Tuning a nanobody against a primase C-terminal domain-containing protein

The surface this nanobody covered was mostly helical, mixing acidic and hydrophobic side chains with a short stretch of loop. It belongs to a primase C-terminal domain-containing protein from Enterobacteriaceae. All structures and binding effects described here were predicted by computer, and none was measured at the bench.

Target sequence: KKEVRKSIVAEGRNTALFDNLRFYAYSIIFKYQKNDDFCGFMSALEEEAENINDSFEDQLSFKEINHTIRSISSWVWGTFDSDTFSEIQSNRAKK

Starting nanobody sequence: EVQLVESGGGLVQAGGSLRLSCVASGIDVSKRTMAWYRQPPGNERDWVATIRVISTDYADSVKGRFTVSRDNAKNTLYLQMNSLEPEDTATYYCWDRRSDIWGQGTLVTVSS

Here is the predicted structure of the unmutated complex.
């Protein structure tokens, strides 16, 4: 099993982390927002980011992951609420 | 091969301070969730603190007195212990979550 360590490989893992964590955040946001539990949301994202990183043979540094977690958590928390979430799902079902 | 080696333990009077070190090899501490545990004489290991990607969490008994930090350049995890109490007497261990590897421990004795 061969491990490749280059900046290009690191960017690929950053993109994979961002995409997977973003979709995970979408899947859980309603659960935490209904209780106004941003701390719990952050903790859940932190745990999932660690699980995603564990799947990489050459892990990302916590500095790299921290930026992604904070970016996703802030944006998703600020953008979503239960009414907006329901409206988004309804619009996707019409397509 | 993962190895964790703790150091910095010793005898200190109540109210004093110590900094414990955990030097790692075979892992990169900048990429790992790691923790400190302690085992008081004749008792089981108790959780002390965990340092993760963003959060650092502490047992209630040490909050405000103990601080965990990393020095990535030295591949080392630290436990700064201030305002030590006799109840802090224990063998202190560092632990790497991913590998489930423990260090050998370093003894801290706090005298009254």

Positions are counted straight along each chain, without an antibody numbering scheme. In the starting model, CDR1 lay along the target's D58 to F62, CDR2 sat against the helices carrying E46 and N66, and CDR3 reached the target's E50, D54 and Q59. Each variant was built on the best design so far, called the reference, and compared with it.

1. Changing T to M at position 33, in CDR1, probably left the binder holding the target less tightly. The threonine had hydrogen bonded to the target's E50, and with methionine there was no reliable model of the complex. Methionine is longer and has no hydroxyl to offer a carboxylate, which may explain the loss. T33 stayed.

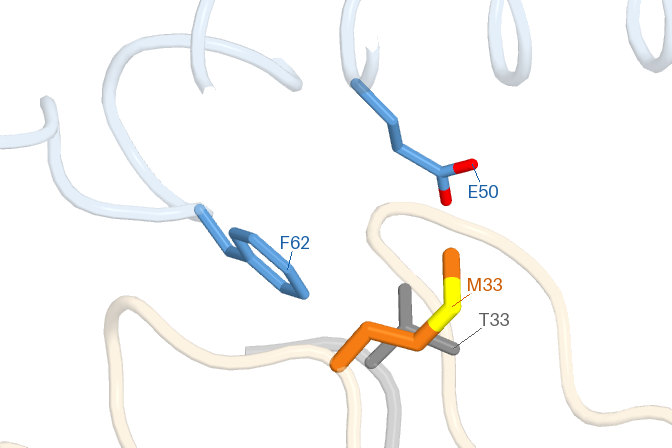
T to M at position 33 near the target's E50 and F62, with the old side chain gray, the new one orange and target residues blue. Only one of the repeated predictions is pictured each time, with dashes for its possible hydrogen bonds; a bond that most other predictions lack is treated as absent in the text.

2. The next change was R to N at position 97, in CDR3, and the predicted outcome was a large decline in binding. The arginine had formed salt bridges with both E50 and D54 on the target, whereas the variant could not be placed with confidence. Asparagine presumably lacked the charge and reach to serve two carboxylates, and it was dropped.

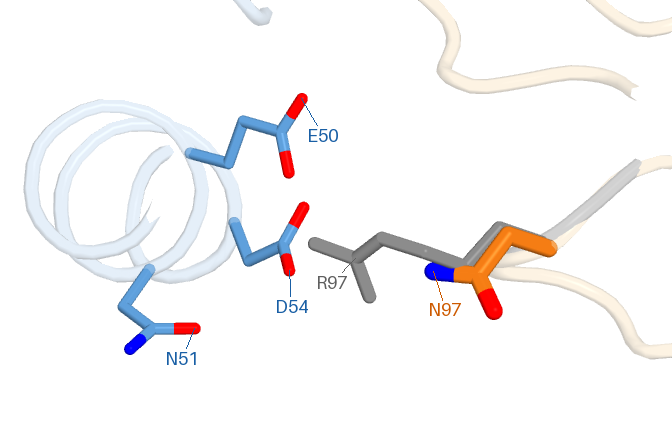
R to N at position 97, overlaid on the earlier pose, with the target's E50, N51 and D54.

3. V to I at position 53, in CDR2, made the binder neither more nor less potent in the prediction. Valine packed against the target's E46, F62, I65, N66 and I69, and its backbone hydrogen bonded to E46. Isoleucine kept all of that and also touched A49 and E50. The site seemed to have room for the extra carbon without rewarding it, so the reference kept valine.

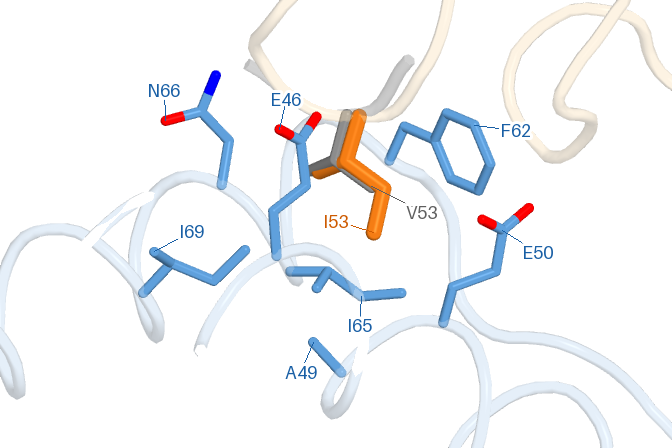
V to I at position 53 among the target's E46, A49, E50, F62, I65, N66 and I69.

4. R to D at position 97, together with R to V at position 98, probably weakened binding a great deal. Besides the salt bridges of R97, the reference had R98 hydrogen bonded to the target's Q59 and the backbone of D54. The variant gave no trustworthy pose and was discarded. An aspartate facing acidic residues would plausibly be repelled, but the two changes could not be separated.

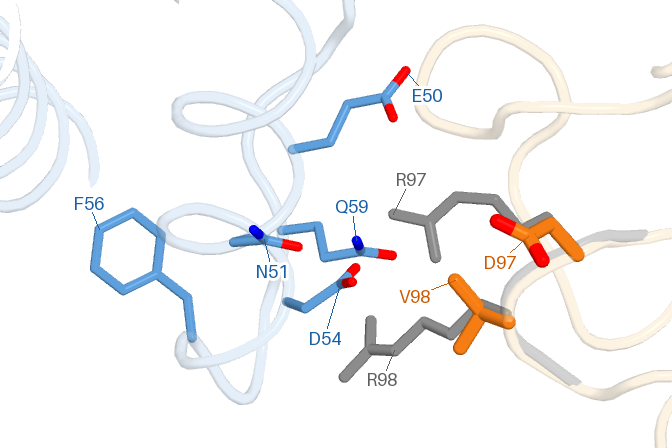
R to D at position 97 and R to V at position 98, overlaid on the earlier pose, near the target's E50, D54 and Q59.

5. A single change was made in CDR3, R to Y at position 98, and computed binding fell sharply. The arginine had lain against the target's Q59 while making its two hydrogen bonds, and with tyrosine no dependable pose emerged. A rigid, neutral ring was probably a poor substitute for a flexible cation beside the target's D54. R98 remained.

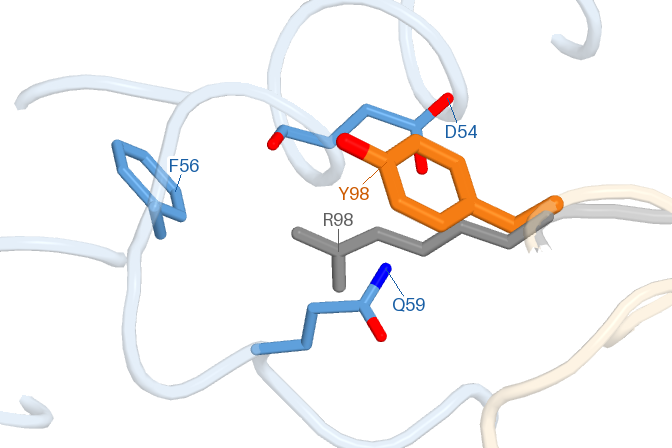
R to Y at position 98, overlaid on the earlier pose, with the target's D54, F56 and Q59.

6. K to D at position 31, in CDR1, plus R to W at position 98 rendered the binder much less potent, as modelled. K31 had formed a salt bridge with the target's D58, hydrogen bonded to the backbone of Q59 and packed along Q59 to S61. The variant's placement was too uncertain to interpret, and it was set aside. An aromatic at 98 had already been costly alone, so this said little about aspartate at 31.

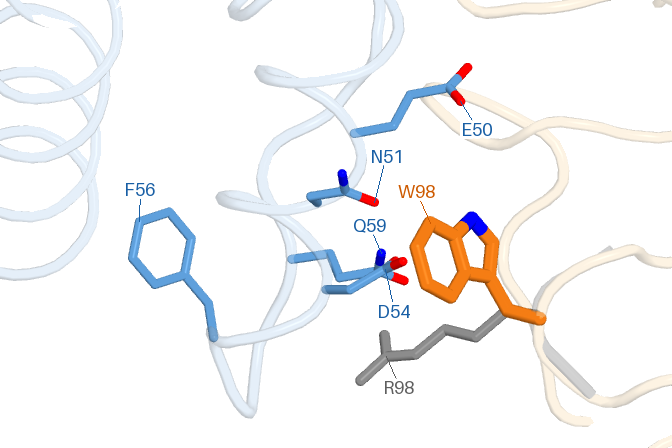
R to W at position 98, overlaid on the earlier pose, near the target's E50, D54 and Q59.

7. K to Q at position 31 probably left the binder gripping the target far more tightly. Glutamine gave up the lysine's contacts with the target's D58, Q59 and L60, stayed against S61 and hydrogen bonded to the backbone of F62. Elsewhere, the binder's R97 gained a hydrogen bond to the target's N51, while its S30 and framework R70 lost contacts with F62, and its V53 stopped packing on E46. The amide may have suited this backbone better than an exposed salt bridge suited the loop, although a simple tally of contacts would not explain the gain. This became the reference.

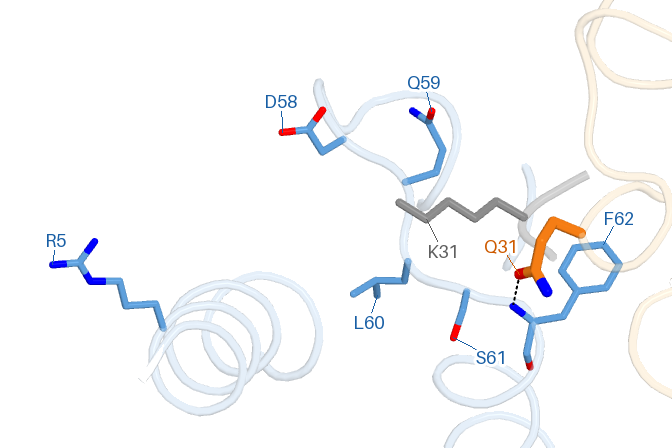
K to Q at position 31 beside the target's D58, Q59, L60, S61 and F62.

8. The change here was R to K at position 52, in CDR2, and the predicted outcome was essentially no change. Like arginine, lysine packed against the target's E46, and it added a hydrogen bond to S43 and a salt bridge with E47. Either long cation appeared to suit this acidic helix. The reference kept arginine.

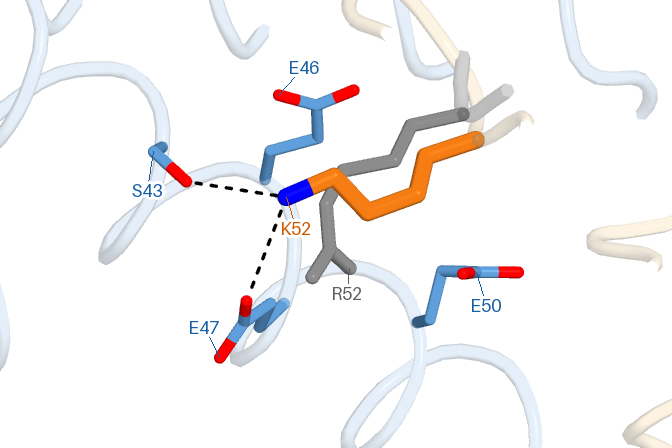
R to K at position 52 with the target's S43, E46, E47 and E50.

9. Q to L at position 31 made the binder far less potent in the prediction. Glutamine had rested on the target's S61 and bonded to the backbone of F62, but the leucine variant had no credible pose. Leucine's side chain cannot hydrogen bond, unlike those of both lysine and glutamine, which was a likely reason. Q31 stayed.

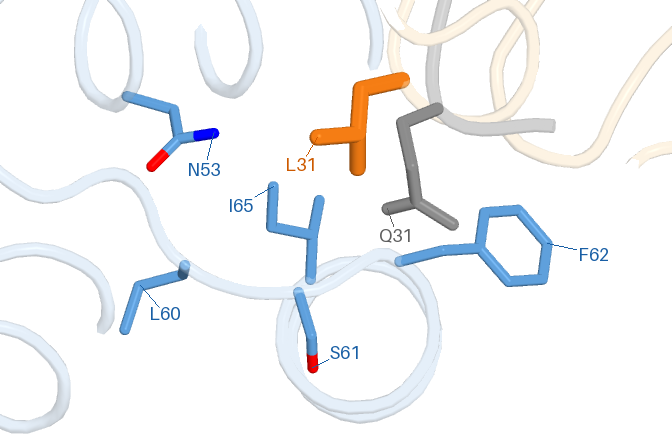
Q to L at position 31 near the target's L60, S61, F62 and I65.

10. R to Q at position 32, in CDR1, probably loosened binding. Both side chains only grazed the target's F62, and the binder's Q31 even gained packing against that residue, so the contacts did not explain the decline. The arginine may have helped through overall charge or loop shape, and it was retained.

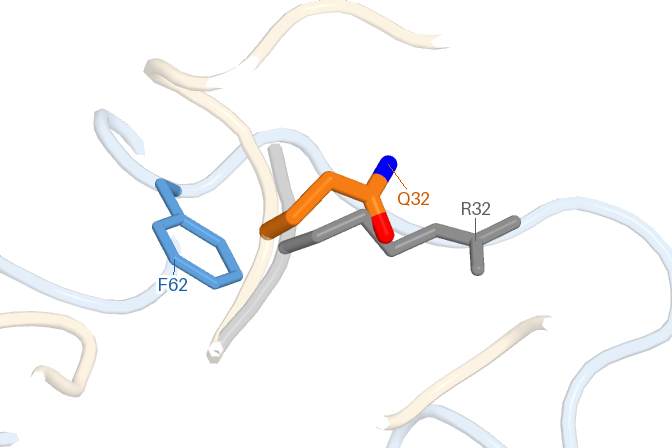
R to Q at position 32 with the target's F62.

11. Another change was made at position 31, Q to M, and the computed result was a steep drop in binding. In place of glutamine's contacts with the target's S61 and F62, there was no convincing complex. Methionine is close to glutamine in size and flexibility, which pointed to the missing polar tip as the problem. The reference was unchanged.

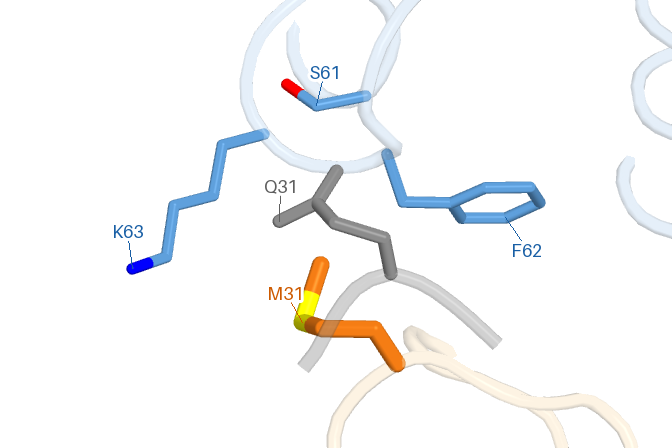
Q to M at position 31 beside the target's S61, F62 and K63.

12. R to H at position 52 rendered the binder much less potent, according to the model. Arginine had lain against the target's E46, while the histidine variant could not be positioned reliably. Histidine is shorter and mostly uncharged at neutral pH, so it probably could not do what arginine and lysine did among these glutamates. It was not kept.

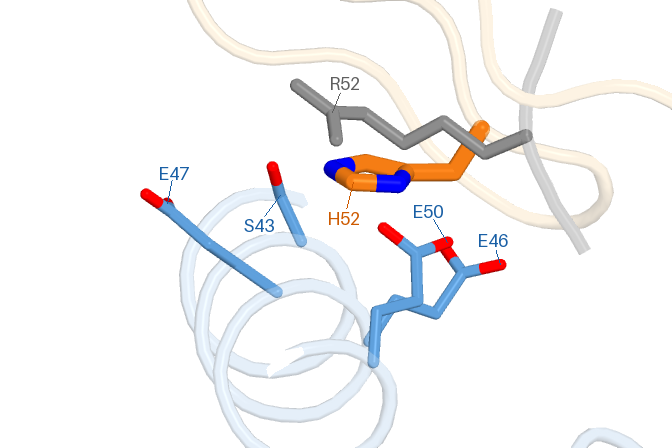
R to H at position 52 with the target's S43, E46, E47 and E50.

13. S to F at position 55, in CDR2, probably left the binder holding the target more tightly. Serine had hydrogen bonded to the target's E46 through both side chain and backbone. Phenylalanine kept the backbone bond and packed against M42, S43 and E46. The binder's R52 also gained a salt bridge with E46, and its V53 regained packing there while losing I69. Covering more of the helix apparently outweighed the lost hydroxyl, and this became the reference.

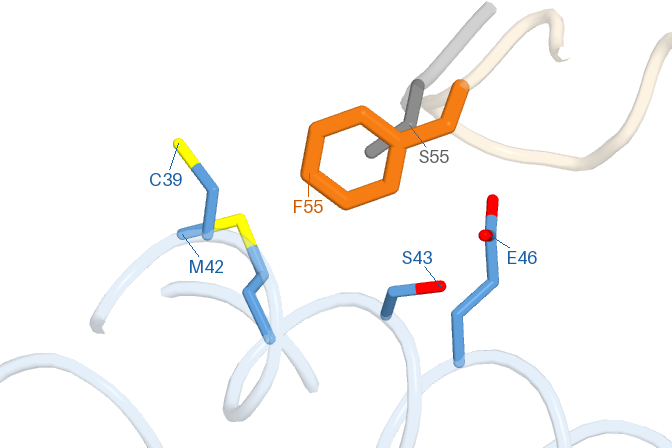
S to F at position 55 against the target's C39, M42, S43 and E46.

14. Position 30, in CDR1, was changed from S to G, with no real change in predicted binding. Both residues made only glancing contact with the target's F62. The binder's R98 picked up a hydrogen bond to Q59 as its R52 lost the salt bridge with E46. The serine side chain seemed to contribute little, but it stayed in the reference.

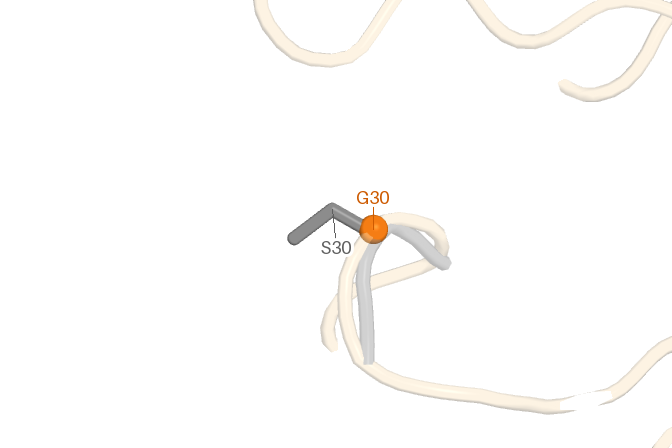
S to G at position 30, with no target residue close enough to draw.

15. R to K at position 52, combined with V to I at position 53, made the binder more potent in the prediction. Lysine kept the packing and salt bridge with the target's E46, though not arginine's bridge to E50. Isoleucine held all of valine's contacts and restored the one with I69. Each change had been neutral alone, before F55 was present, so the benefit could have come from the pairing or from the new neighbour. Both were carried forward.

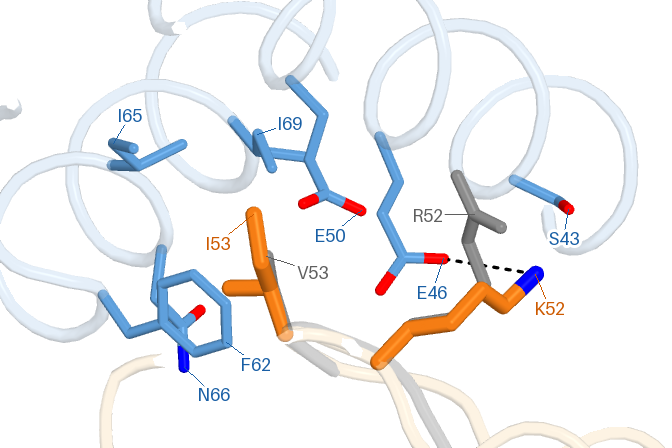
R to K at position 52 and V to I at position 53, with the target's S43, E46, E50, F62, I65, N66 and I69.

16. S to F at position 30 probably left binding about as tight as before. The ring, like the serine, scarcely reached the target's F62, and the binder's I54 gained packing against M42 to no evident benefit. The added bulk seemed to find nothing to rest on, and serine was kept.

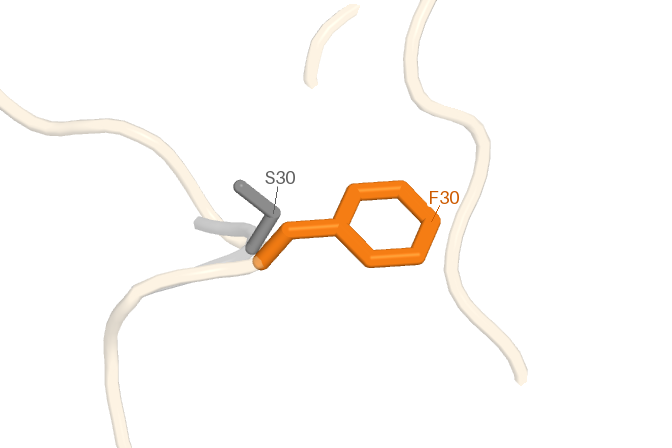
S to F at position 30, with no target residue within drawing range.

17. A further change at position 30, S to L, gave much the same computed binding. Leucine also just brushed the target's F62, and no other contacts shifted. This fitted a position at the rim of the interface, indifferent to side chain size. The reference stood.

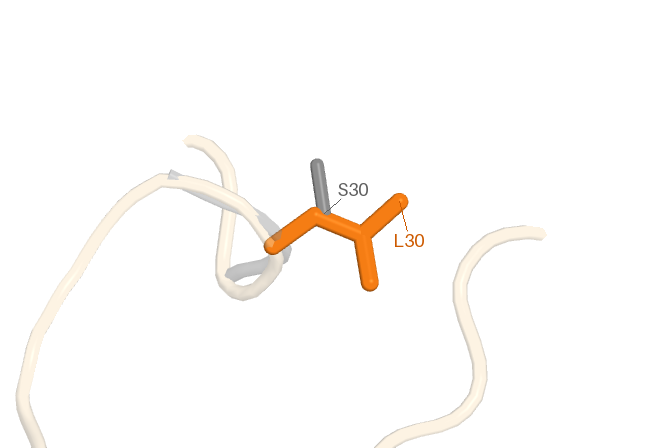
S to L at position 30, with no target residue near enough to show.

18. I to L at position 53 rendered the binder far less potent, as predicted. Leucine kept the backbone bond to the target's E46 and still touched F62, I65 and N66, but no longer packed against E46, E50 or I69. Its neighbours shifted too: the binder's K52, I54 and F55 gained contacts with S43, E46 and C39 respectively, while Q31, I54 and F55 lost packing on the target's S61, R70 and E46. Valine and isoleucine both branch at the beta carbon and leucine one carbon further out, so shape was the likely cause. I53 stayed.

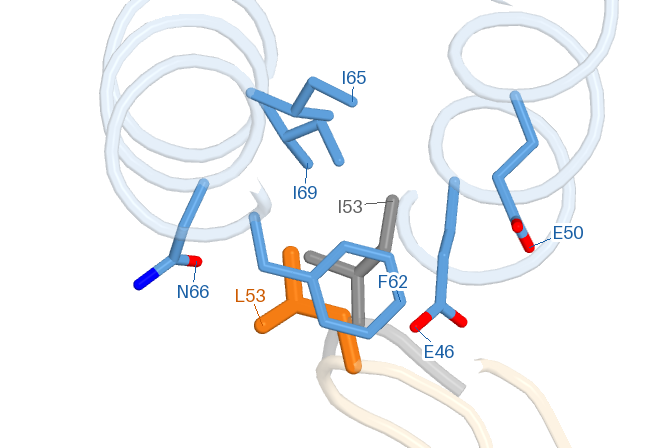
I to L at position 53 among the target's E46, E50, F62, I65, N66 and I69.

19. I to R at position 53, along with F to H at position 55, probably weakened binding greatly. Isoleucine had nestled against the target's F62, I65 and I69, and phenylalanine had covered M42, but the variant yielded no reliable pose. Both changes put polar groups against hydrophobic surface, and either could have been responsible. Neither was kept.

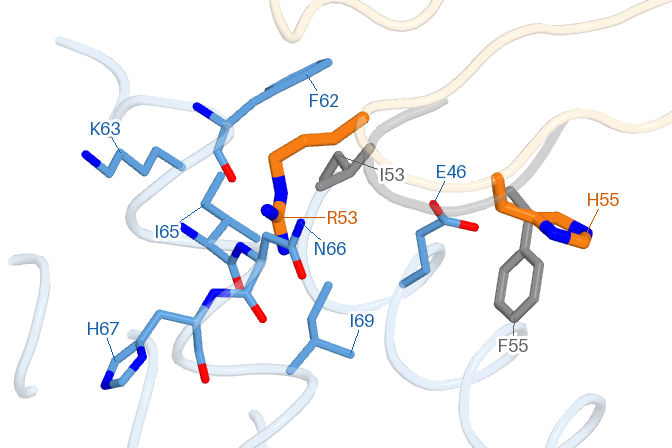
I to R at position 53 and F to H at position 55, overlaid on the earlier pose, near the target's E46, F62, I65, N66 and I69.

The best design overall was variant 15, carrying K to Q at position 31, R to K at position 52, V to I at position 53 and S to F at position 55. Its interface was modelled with confidence, and its predicted binding was far better than that of the starting design.

Final nanobody sequence: EVQLVESGGGLVQAGGSLRLSCVASGIDVSQRTMAWYRQPPGNERDWVATIKIIFTDYADSVKGRFTVSRDNAKNTLYLQMNSLEPEDTATYYCWDRRSDIWGQGTLVTVSS

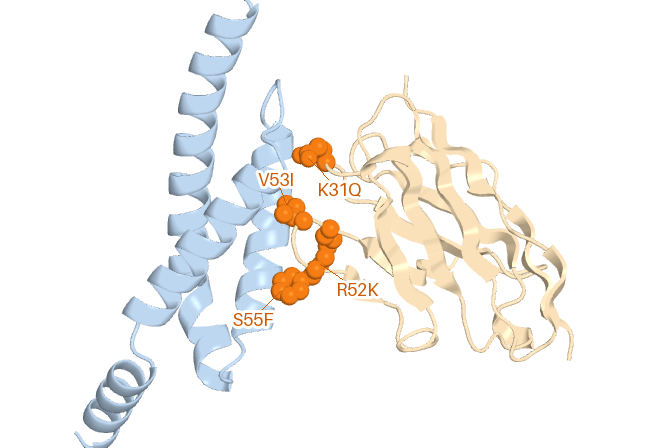
The whole final complex, with the target pale blue, the binder pale orange and side chains that differ from the start as orange spheres.

For this target, the predictions favored a hydrophobic CDR2 flanked by polar and positive residues. Position 53 did best with a beta-branched side chain against the target's F62, I65 and I69, next to the binder's I54 on N66, I69 and R70. Phenylalanine at 55 covered the target's M42 and S43, and the backbone of all three binder residues bonded to E46. The acidic surface favored lysine or arginine at 52, threonine at 33 facing E50, and arginines at 97 and 98 reaching E50 and D54. Along the target's loop, glutamine at 31 was preferred for its bond to the F62 backbone, while position 30 accepted small and large residues alike.

The predictions argued against nonpolar side chains at 31, methionine at 33, histidine at 52, leucine at 53 and giving up either CDR3 arginine. They also favored keeping arginine at 32, even though it hardly touched the target.